Engineer: The target is a cystatin domain-containing protein from Cyprinoidei: MTEVAGVCGVVAWTKVKPVTLEVIKICIEVRPQIEKMKEDNWKIYIPVVYSQIVKGMNYVVKVLVDEHGDGVCVHAMIKLPCNGGELSVTGIQFHKKFDDPLIHF

The starting nanobody, numbered sequentially, is: AVQLQASGGGFVQPGGSLRLSCAASGFTGEVIFMGWFRQAPGKEREFVSAILLAPDRTYYADSVKGRFTISRDNSKNTVYLQMNSLRAEDTATYYCAFIGEDKSSPDGNGFYWGQGTQVTVSS

Here is the predicted structure of the unmutated complex.
Amino acid sequence: MTEVAGVCGVVAWTKVKPVTLEVIKICIEVRPQIEKMKEDNWKIYIPVVYSQIVKGMNYVVKVLVDEHGDGVCVHAMIKLPCNGGELSVTGIQFHKKFDDPLIHF
Amino acid sequence: AVQLQASGGGFVQPGGSLRLSCAASGFTGEVIFMGWFRQAPGKEREFVSAILLAPDRTYYADSVKGRFTISRDNSKNTVYLQMNSLRAEDTATYYCAFIGEDKSSPDGNGFYWGQGTQVTVSS
Repeated sequence: MTEVAGVCGVVAWTKVKPVTLEVIKICIEVRPQIEKMKEDNWKIYIPVVYSQIVKGMNYVVKVLVDEHGDGVCVHAMIKLPCNGGELSVTGIQFHKKFDDPLIHF
Repeated sequence: AVQLQASGGGFVQPGGSLRLSCAASGFTGEVIFMGWFRQAPGKEREFVSAILLAPDRTYYADSVKGRFTISRDNSKNTVYLQMNSLRAEDTATYYCAFIGEDKSSPDGNGFYWGQGTQVTVSS
């Protein structure tokens, strides 16, 4: 294809960008899922940067949390299912350093 | 090369004020995060405050909310932390942190720490 499209079979992710209000709302919506997976609640939960499938509903996000020394962030994969269901966390990496690169997984 | 220069630390009595600054140079594009962390002796580094840019959104740890104010200079890639009503438990090394565009980085973004500046609150 000569243009970028939301195509099956070829996945393009945006470069890492500052979170928008839409991405912040997405992160807030999935916060209970992430905290349940951690089995704990954070006092600090600040989405900072993200990448997404170009014109898609798959996201990788870096969220700043207030625990554990150098491991002050989590990276989360978030997906809106094709059938229009609820946003879901499909993967999470805990204890990420602030300066760890944000790479989809 | 990206460089962060932090300054403004010092010795102050409880109830006093200090203003920290951190200036960044060398970014090849936009800075998107400017923040402050701190580390007291024998403790782990903790979040203090941050600005996420475009548009500016400010965040504070509960322990400093109402006492500290974060701000920035749009023209200089400089972040400030105004610290009022200082307490002994605010004693720490304060570190600035930036995220911004860096074409030398494989993902096109760089994550940088500044050198610490010491804040000591004691009577």

Analyst: Every structure and effect discussed here is a computed prediction, not a measurement.

Engineer: Binder Ile99, in CDR3, rests against target Val49 and Phe98. Is there any predicted binding benefit from isoleucine 99 to tyrosine?

Analyst: None, it's a predicted liability. The variant has no reliable pose, so crowding by the larger ring is only a guess.

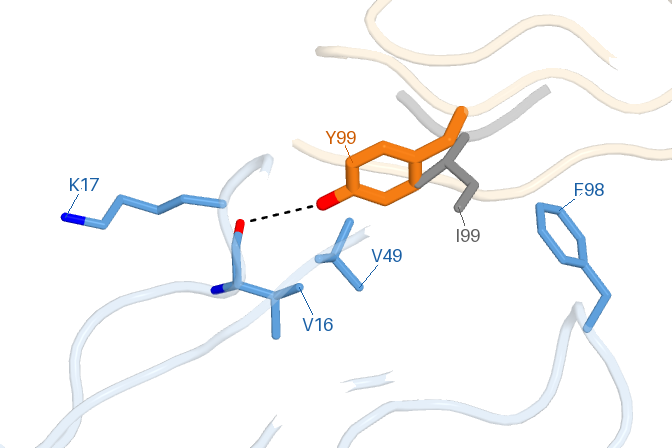
Isoleucine 99 to tyrosine near target Val49 and Phe98, with the old side chain gray, the new one orange and target residues blue. These views use one predicted model apiece and draw its polar contacts as dashes; the description keeps to bonds found in a majority of the models.

Engineer: Binder Phe33, in CDR1, contacts target Val48 and Phe98, while the binder's own Phe98, in CDR3, grazes target Phe98. In what direction, if any, would phenylalanine 33 to tryptophan with phenylalanine 98 to leucine move binding?

Analyst: Downward, by prediction. The binder's placement is uncertain, and neither substitution can be singled out.

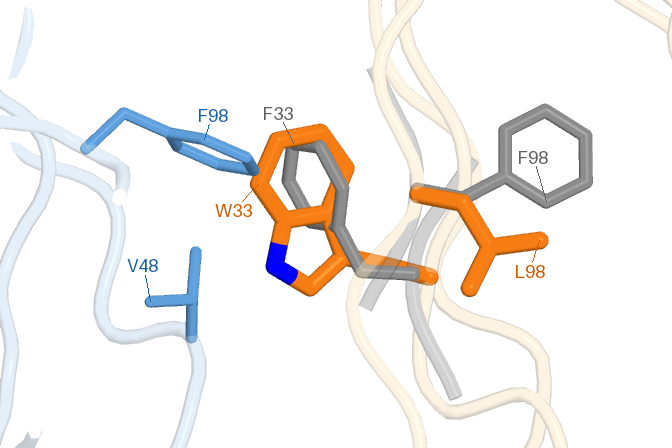
Phenylalanine 33 to tryptophan and phenylalanine 98 to leucine, laid onto the incumbent's pose beside target Val48 and Phe98.

Engineer: Binder Glu101, in CDR3, forms a salt bridge with target Lys15. Is weaker binding expected from glutamate 101 to arginine with phenylalanine 33 to threonine?

Analyst: Yes, weaker binding is predicted. No dependable pose emerges, but arginine could repel that lysine, and threonine offers less hydrophobic surface than the ring.

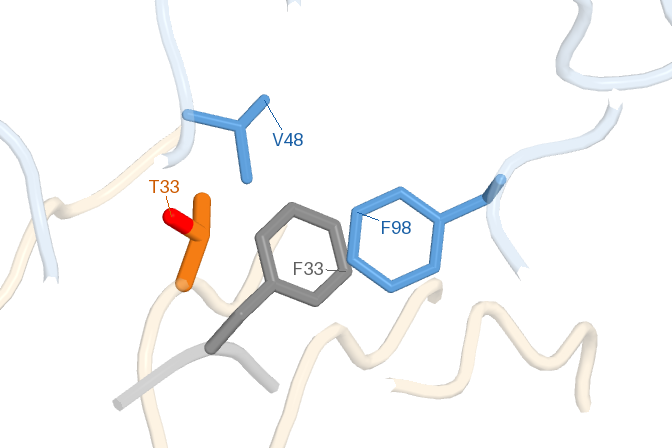
Phenylalanine 33 to threonine beside target Val48 and Phe98.

Engineer: Binder Tyr59, in CDR2, lies against target Ile46. Would tyrosine 59 to isoleucine make a stronger or weaker candidate?

Analyst: Weaker, the prediction suggests. There is no trustworthy pose to explain it, though a broad ring may cover that target side chain better.

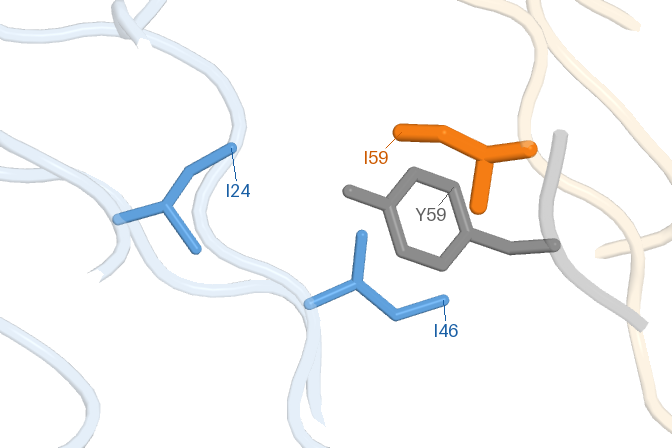
Tyrosine 59 to isoleucine near target Ile24 and Ile46.

Engineer: Binder Asn109, in CDR3, touches target Val16 and hydrogen-bonds to its backbone. Is asparagine 109 to alanine likely to hurt the interaction?

Analyst: No, it is predicted to help, and this variant becomes the incumbent. Alanine keeps the contact without the hydrogen bond, while binder Pro55 gains target Thr20, Leu21 and Ile24. A smaller side chain may let the binder settle more closely.

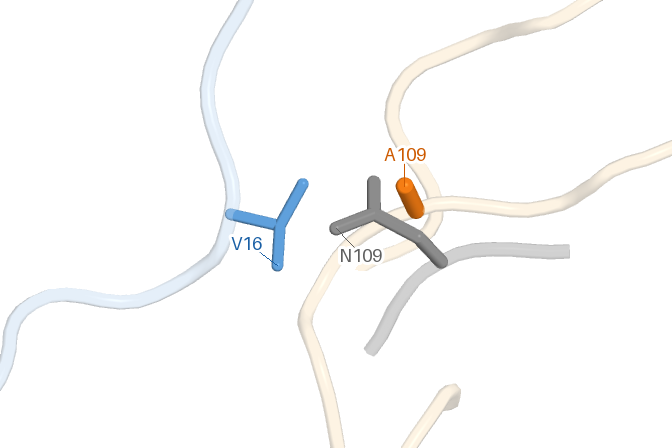
Asparagine 109 to alanine beside target Val16.

Engineer: Binder Leu52, in CDR2, sits against target Val19 and Val48. Is the leucine 52 to lysine variant predicted to bind more strongly than the incumbent?

Analyst: No, it is predicted to bind more weakly. Lysine meets target Ile46 instead. Binder Asp62 gains a salt bridge to target Lys43, but binder Ile32 and Pro55 lose some packing. A charge probably suits this hydrophobic patch poorly.

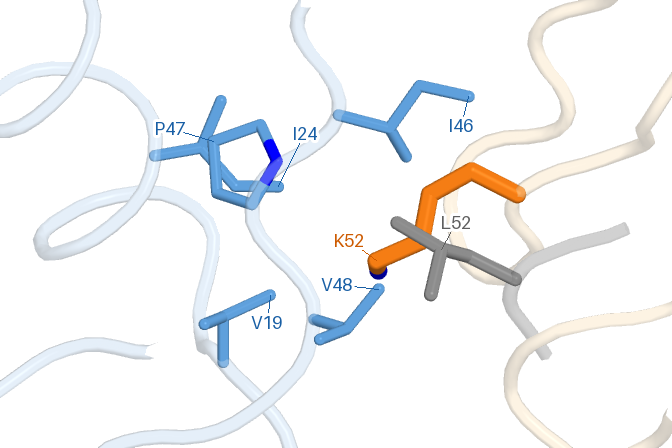
Leucine 52 to lysine among target Val19, Ile46 and Val48.

Engineer: Binder Asp107, in CDR3, touches target Val16, pairs backbones with it, and hydrogen-bonds to the backbone of target Leu102. Any benefit from aspartate 107 to glutamine with leucine 52 to tryptophan?

Analyst: None, the pair is a predicted liability. The binder adopts a different pose, with Trp52 on target Ile46 and Pro47, and Gln107 on target Asp99. Either the added bulk or the lost hydrogen bonds could be responsible.

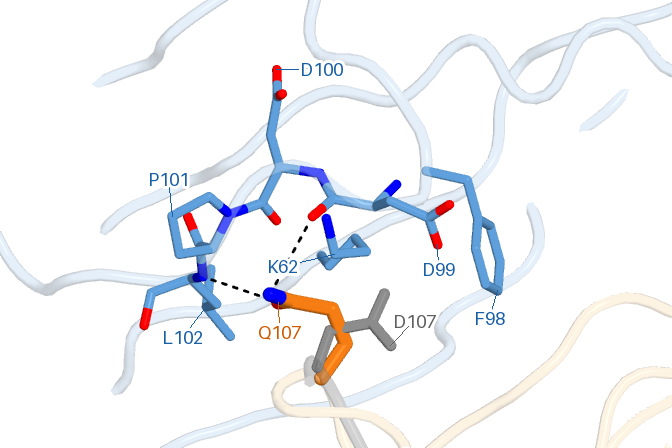
Aspartate 107 to glutamine near target Asp99 and Leu102, with the old binder laid onto the new pose.

Engineer: Binder Ile32, in CDR1, contacts target Pro18 and Val49. Which way, if any, would isoleucine 32 to leucine move binding?

Analyst: Downward, as modelled. Leucine retains only target Pro18, though that loss need not be the cause. This position may prefer a side chain that branches close to the backbone.

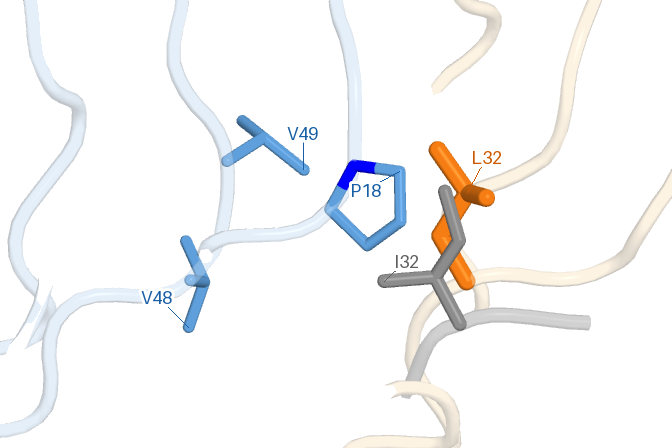
Isoleucine 32 to leucine near target Pro18, Val48 and Val49.

Engineer: Back to binder Leu52, on the target valines, and binder Phe98, at the fringe of target Phe98. Is weaker binding expected from leucine 52 to lysine with phenylalanine 98 to alanine?

Analyst: Yes, far weaker binding is predicted, with no credible pose. The drop exceeds that for lysine alone, so the binder's ring may matter despite its faint contact, perhaps by supporting CDR3.

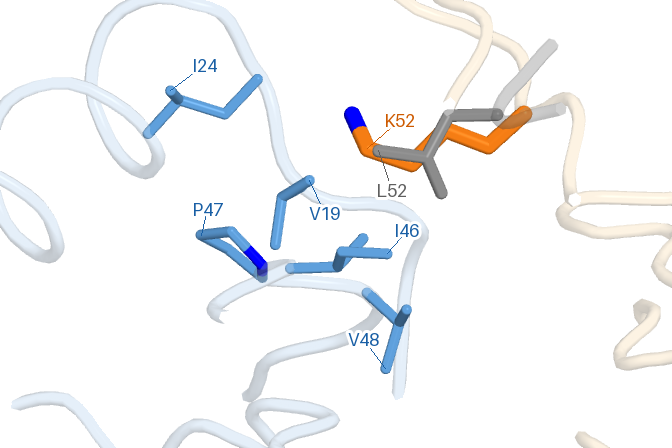
Leucine 52 to lysine near target Val19, Ile46 and Val48.

Engineer: In the incumbent, Phe33 nestles against target Val48, Leu64 and Phe98. Would phenylalanine 33 to tryptophan alone make a stronger or weaker candidate?

Analyst: Weaker, by prediction. Tryptophan loses target Leu64, as does binder Phe37, and binder Ile32 and Leu52 also shed contacts, although binder Phe47 gains target Glu67. The larger ring seems to disturb the surrounding packing.

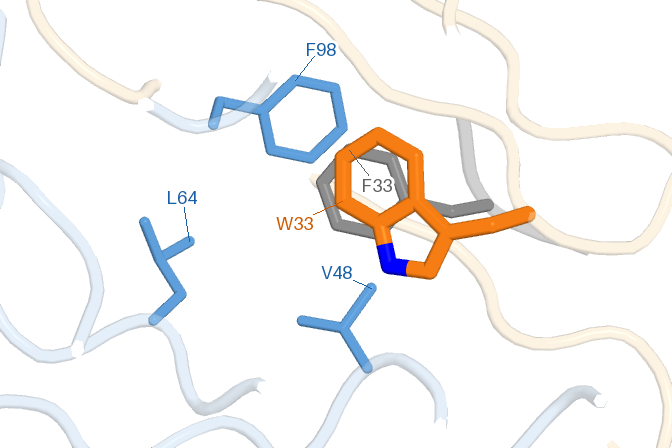
Phenylalanine 33 to tryptophan among target Val48, Leu64 and Phe98.

Engineer: Binder Arg57, in CDR2, skims target Leu21 and Ile24, and binder Gly108, in CDR3, skims target Lys15 and Val16. Is arginine 57 to lysine with glycine 108 to lysine likely to hurt?

Analyst: No, predicted binding is about the same, and the incumbent stays. Binder Lys57 has no consistent contact, and Lys108 only brushes target Val16. Both positions seem peripheral, and gains and losses elsewhere may cancel.

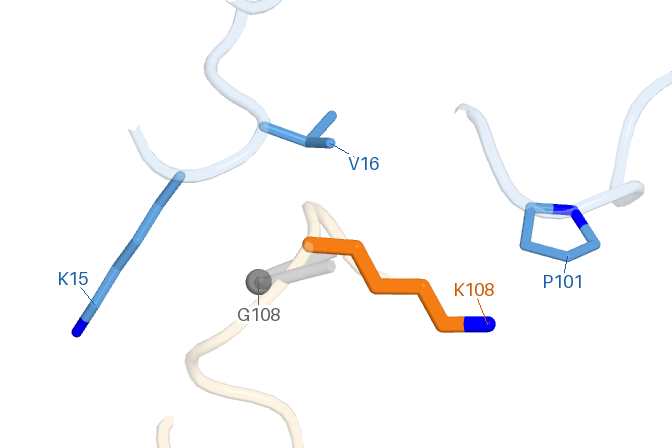
Glycine 108 to lysine near target Lys15, Val16 and Pro101.

Engineer: Binder Phe111, in CDR3, lies against target Lys62, Phe98 and Asp99, and binder Ile32 still meets target Pro18 and Val49. Is isoleucine 32 to valine with phenylalanine 111 to alanine predicted to strengthen binding?

Analyst: Yes, predicted binding is stronger, and both substitutions join the incumbent. Valine keeps only target Pro18, and alanine keeps target Phe98 and Asp99. The contacts don't explain the gain. Removing the ring may relieve crowding, but neither substitution is isolated.

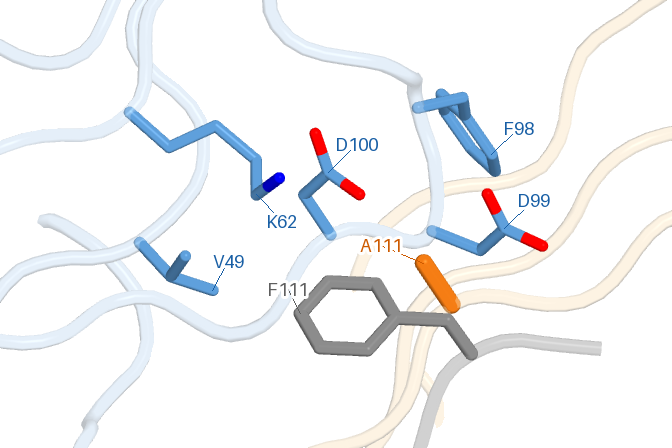
Phenylalanine 111 to alanine beside target Lys62, Phe98 and Asp99.

Engineer: Binder Phe33 still contacts target Val48, Leu64 and Phe98, and binder Tyr59 covers target Ile46. Any benefit from phenylalanine 33 to leucine with tyrosine 59 to lysine?

Analyst: None, it's an expected liability. Lysine still reaches target Ile46, but leucine makes only glancing contacts, and binder Leu52 slips from the target valines to Ile46. Losing either aromatic ring could loosen the fit.

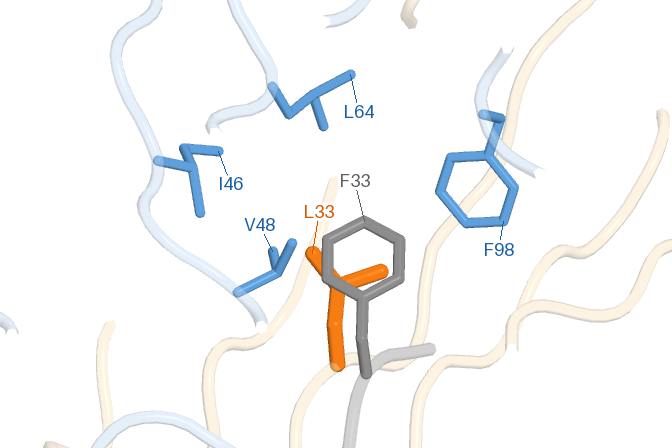
Phenylalanine 33 to leucine among target Ile46, Val48, Leu64 and Phe98.

Engineer: With binder Tyr59 on target Ile46, and binder Ala111 on target Phe98 and Asp99, in what direction would tyrosine 59 to isoleucine plus alanine 111 to valine move binding?

Analyst: Sharply downward, as computed. Isoleucine keeps its contact, but valine loses target Asp99, the pose shifts, and binder Leu52 and Pro55 lose packing. Isoleucine is already unfavorable alone in the starting design, and valine's bulk may add to the cost.

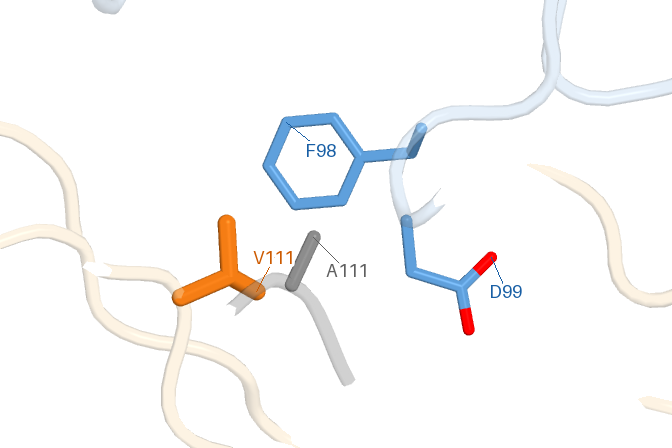
Alanine 111 to valine beside target Phe98 and Asp99.

Engineer: Take that same tyrosine on target Ile46, and binder Phe98, still just brushing target Phe98. Is weaker binding expected from tyrosine 59 to serine with phenylalanine 98 to leucine?

Analyst: Yes, weaker binding is predicted. Both local contacts persist, but binder Glu44 and Asp107 lose hydrogen bonds to the target backbone, and binder Leu52 loses target Val48. The rings may help position the wider interface.

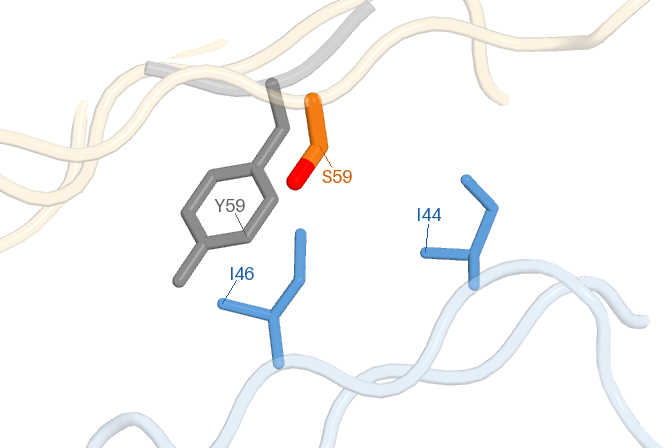
Tyrosine 59 to serine near target Ile44 and Ile46.

Engineer: In CDR2, binder Ala54 scarcely reaches target Val19, and binder Pro55 rests on target Ile24. Would alanine 54 to isoleucine with proline 55 to leucine make a stronger or weaker candidate?

Analyst: Far stronger, by prediction, and it becomes the incumbent. Isoleucine spans target Val19, Thr20 and Leu21, while leucine keeps target Ile24. Contacts elsewhere are traded, with binder Phe33 gaining target Ile46 as binder Phe47 loses it. The larger hydrophobic pair probably covers the target's helix and adjoining loop better, though their contributions can't be separated.

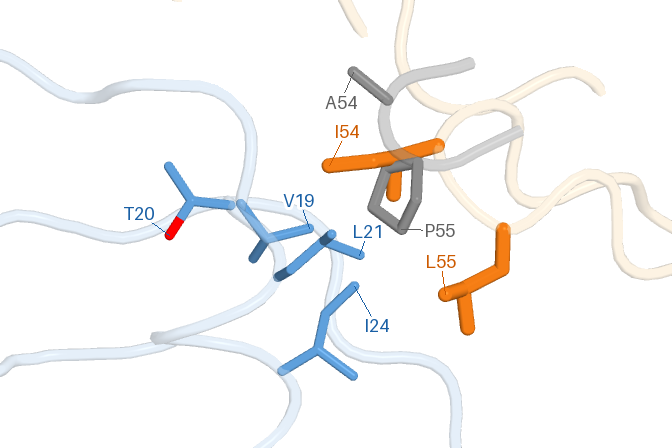
Alanine 54 to isoleucine and proline 55 to leucine beside target Val19, Thr20, Leu21 and Ile24.

Engineer: Binder Ala111 remains against target Phe98 and Asp99. Is alanine 111 to glycine likely to hurt?

Analyst: No, the predicted interaction is about the same, so the incumbent keeps alanine. Glycine only grazes those residues, which suggests that the methyl group contributes little.

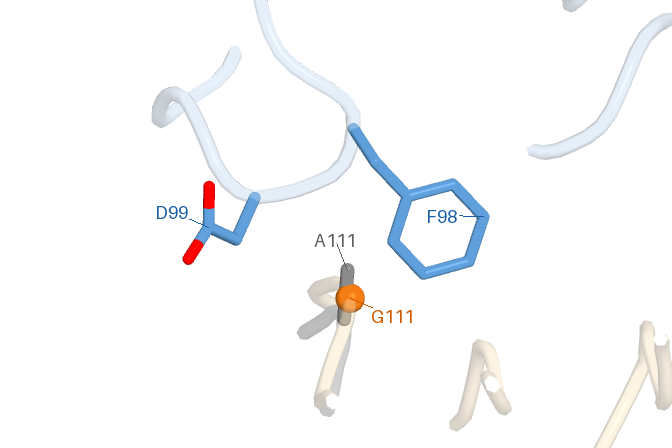
Alanine 111 to glycine beside target Phe98 and Asp99.

Engineer: Binder Phe33 now contacts target Ile46, Val48, Leu64 and Phe98, and binder Ile99 meets target Val48 and Phe98. Is phenylalanine 33 to tryptophan with isoleucine 99 to tyrosine predicted to strengthen binding?

Analyst: No, predicted binding is far weaker. Tyrosine adds target Val49 and Lys62, but tryptophan loses target Ile46, and binder Ala109 loses its backbone pairing with target Val16. Each substitution is also unfavorable alone in an earlier design, so both probably overfill the interface.

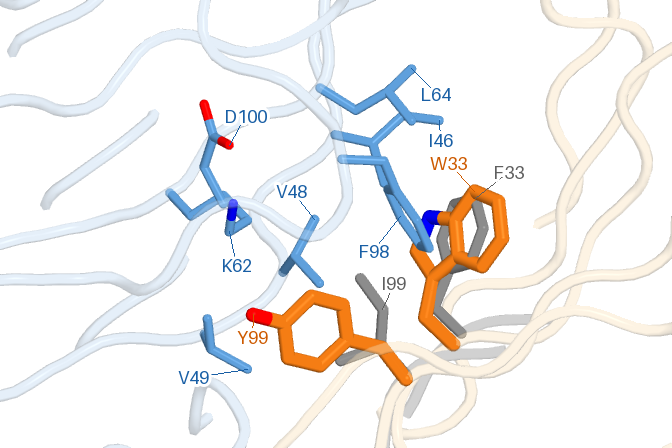
Phenylalanine 33 to tryptophan and isoleucine 99 to tyrosine among target Ile46, Val48, Val49, Lys62, Leu64 and Phe98.

Engineer: Which variant ranks best overall?

Analyst: The incumbent carrying Val32, Ile54, Leu55, Ala109 and Ala111. It has a confidently modelled interface and is predicted to bind far better than the start. Its sequence is: AVQLQASGGGFVQPGGSLRLSCAASGFTGEVVFMGWFRQAPGKEREFVSAILLILDRTYYADSVKGRFTISRDNSKNTVYLQMNSLRAEDTATYYCAFIGEDKSSPDGAGAYWGQGTQVTVSS

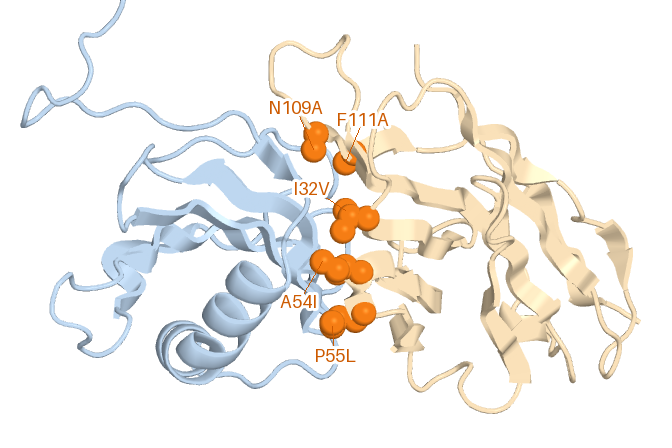
The whole final complex, with the target pale blue, the binder pale orange and side chains that differ from the start as orange spheres.

Engineer: What does this target want from a binder?

Analyst: The predictions favor well-fitted hydrophobic cover over target Ile46, Val48 and Leu64 on the strands, and Phe98 in a loop. Binder Phe33, Leu52, Tyr59 and Ile99 supply it, along with framework Phe37, Phe47 and Trp113. The predictions also favor a large aliphatic pair at binder positions 54 and 55, against target Val19, Thr20, Leu21 and Ile24.

Small side chains suit binder positions 109 and 111, although the gain at 111 comes together with valine at 32. Around that core, binder Asp107 and Ala109 pair backbones with target Val16, binder Glu44 and Arg45 hydrogen-bond to target Gly69, and binder Asp62 forms a salt bridge with target Lys43.

On the binder, the predictions argue against tryptophan at 33, tyrosine at 99, lysine at 52 and leucine at 32. Every variant that replaces binder Phe33, Tyr59 or Phe98 also fares worse, though often with a second substitution alongside.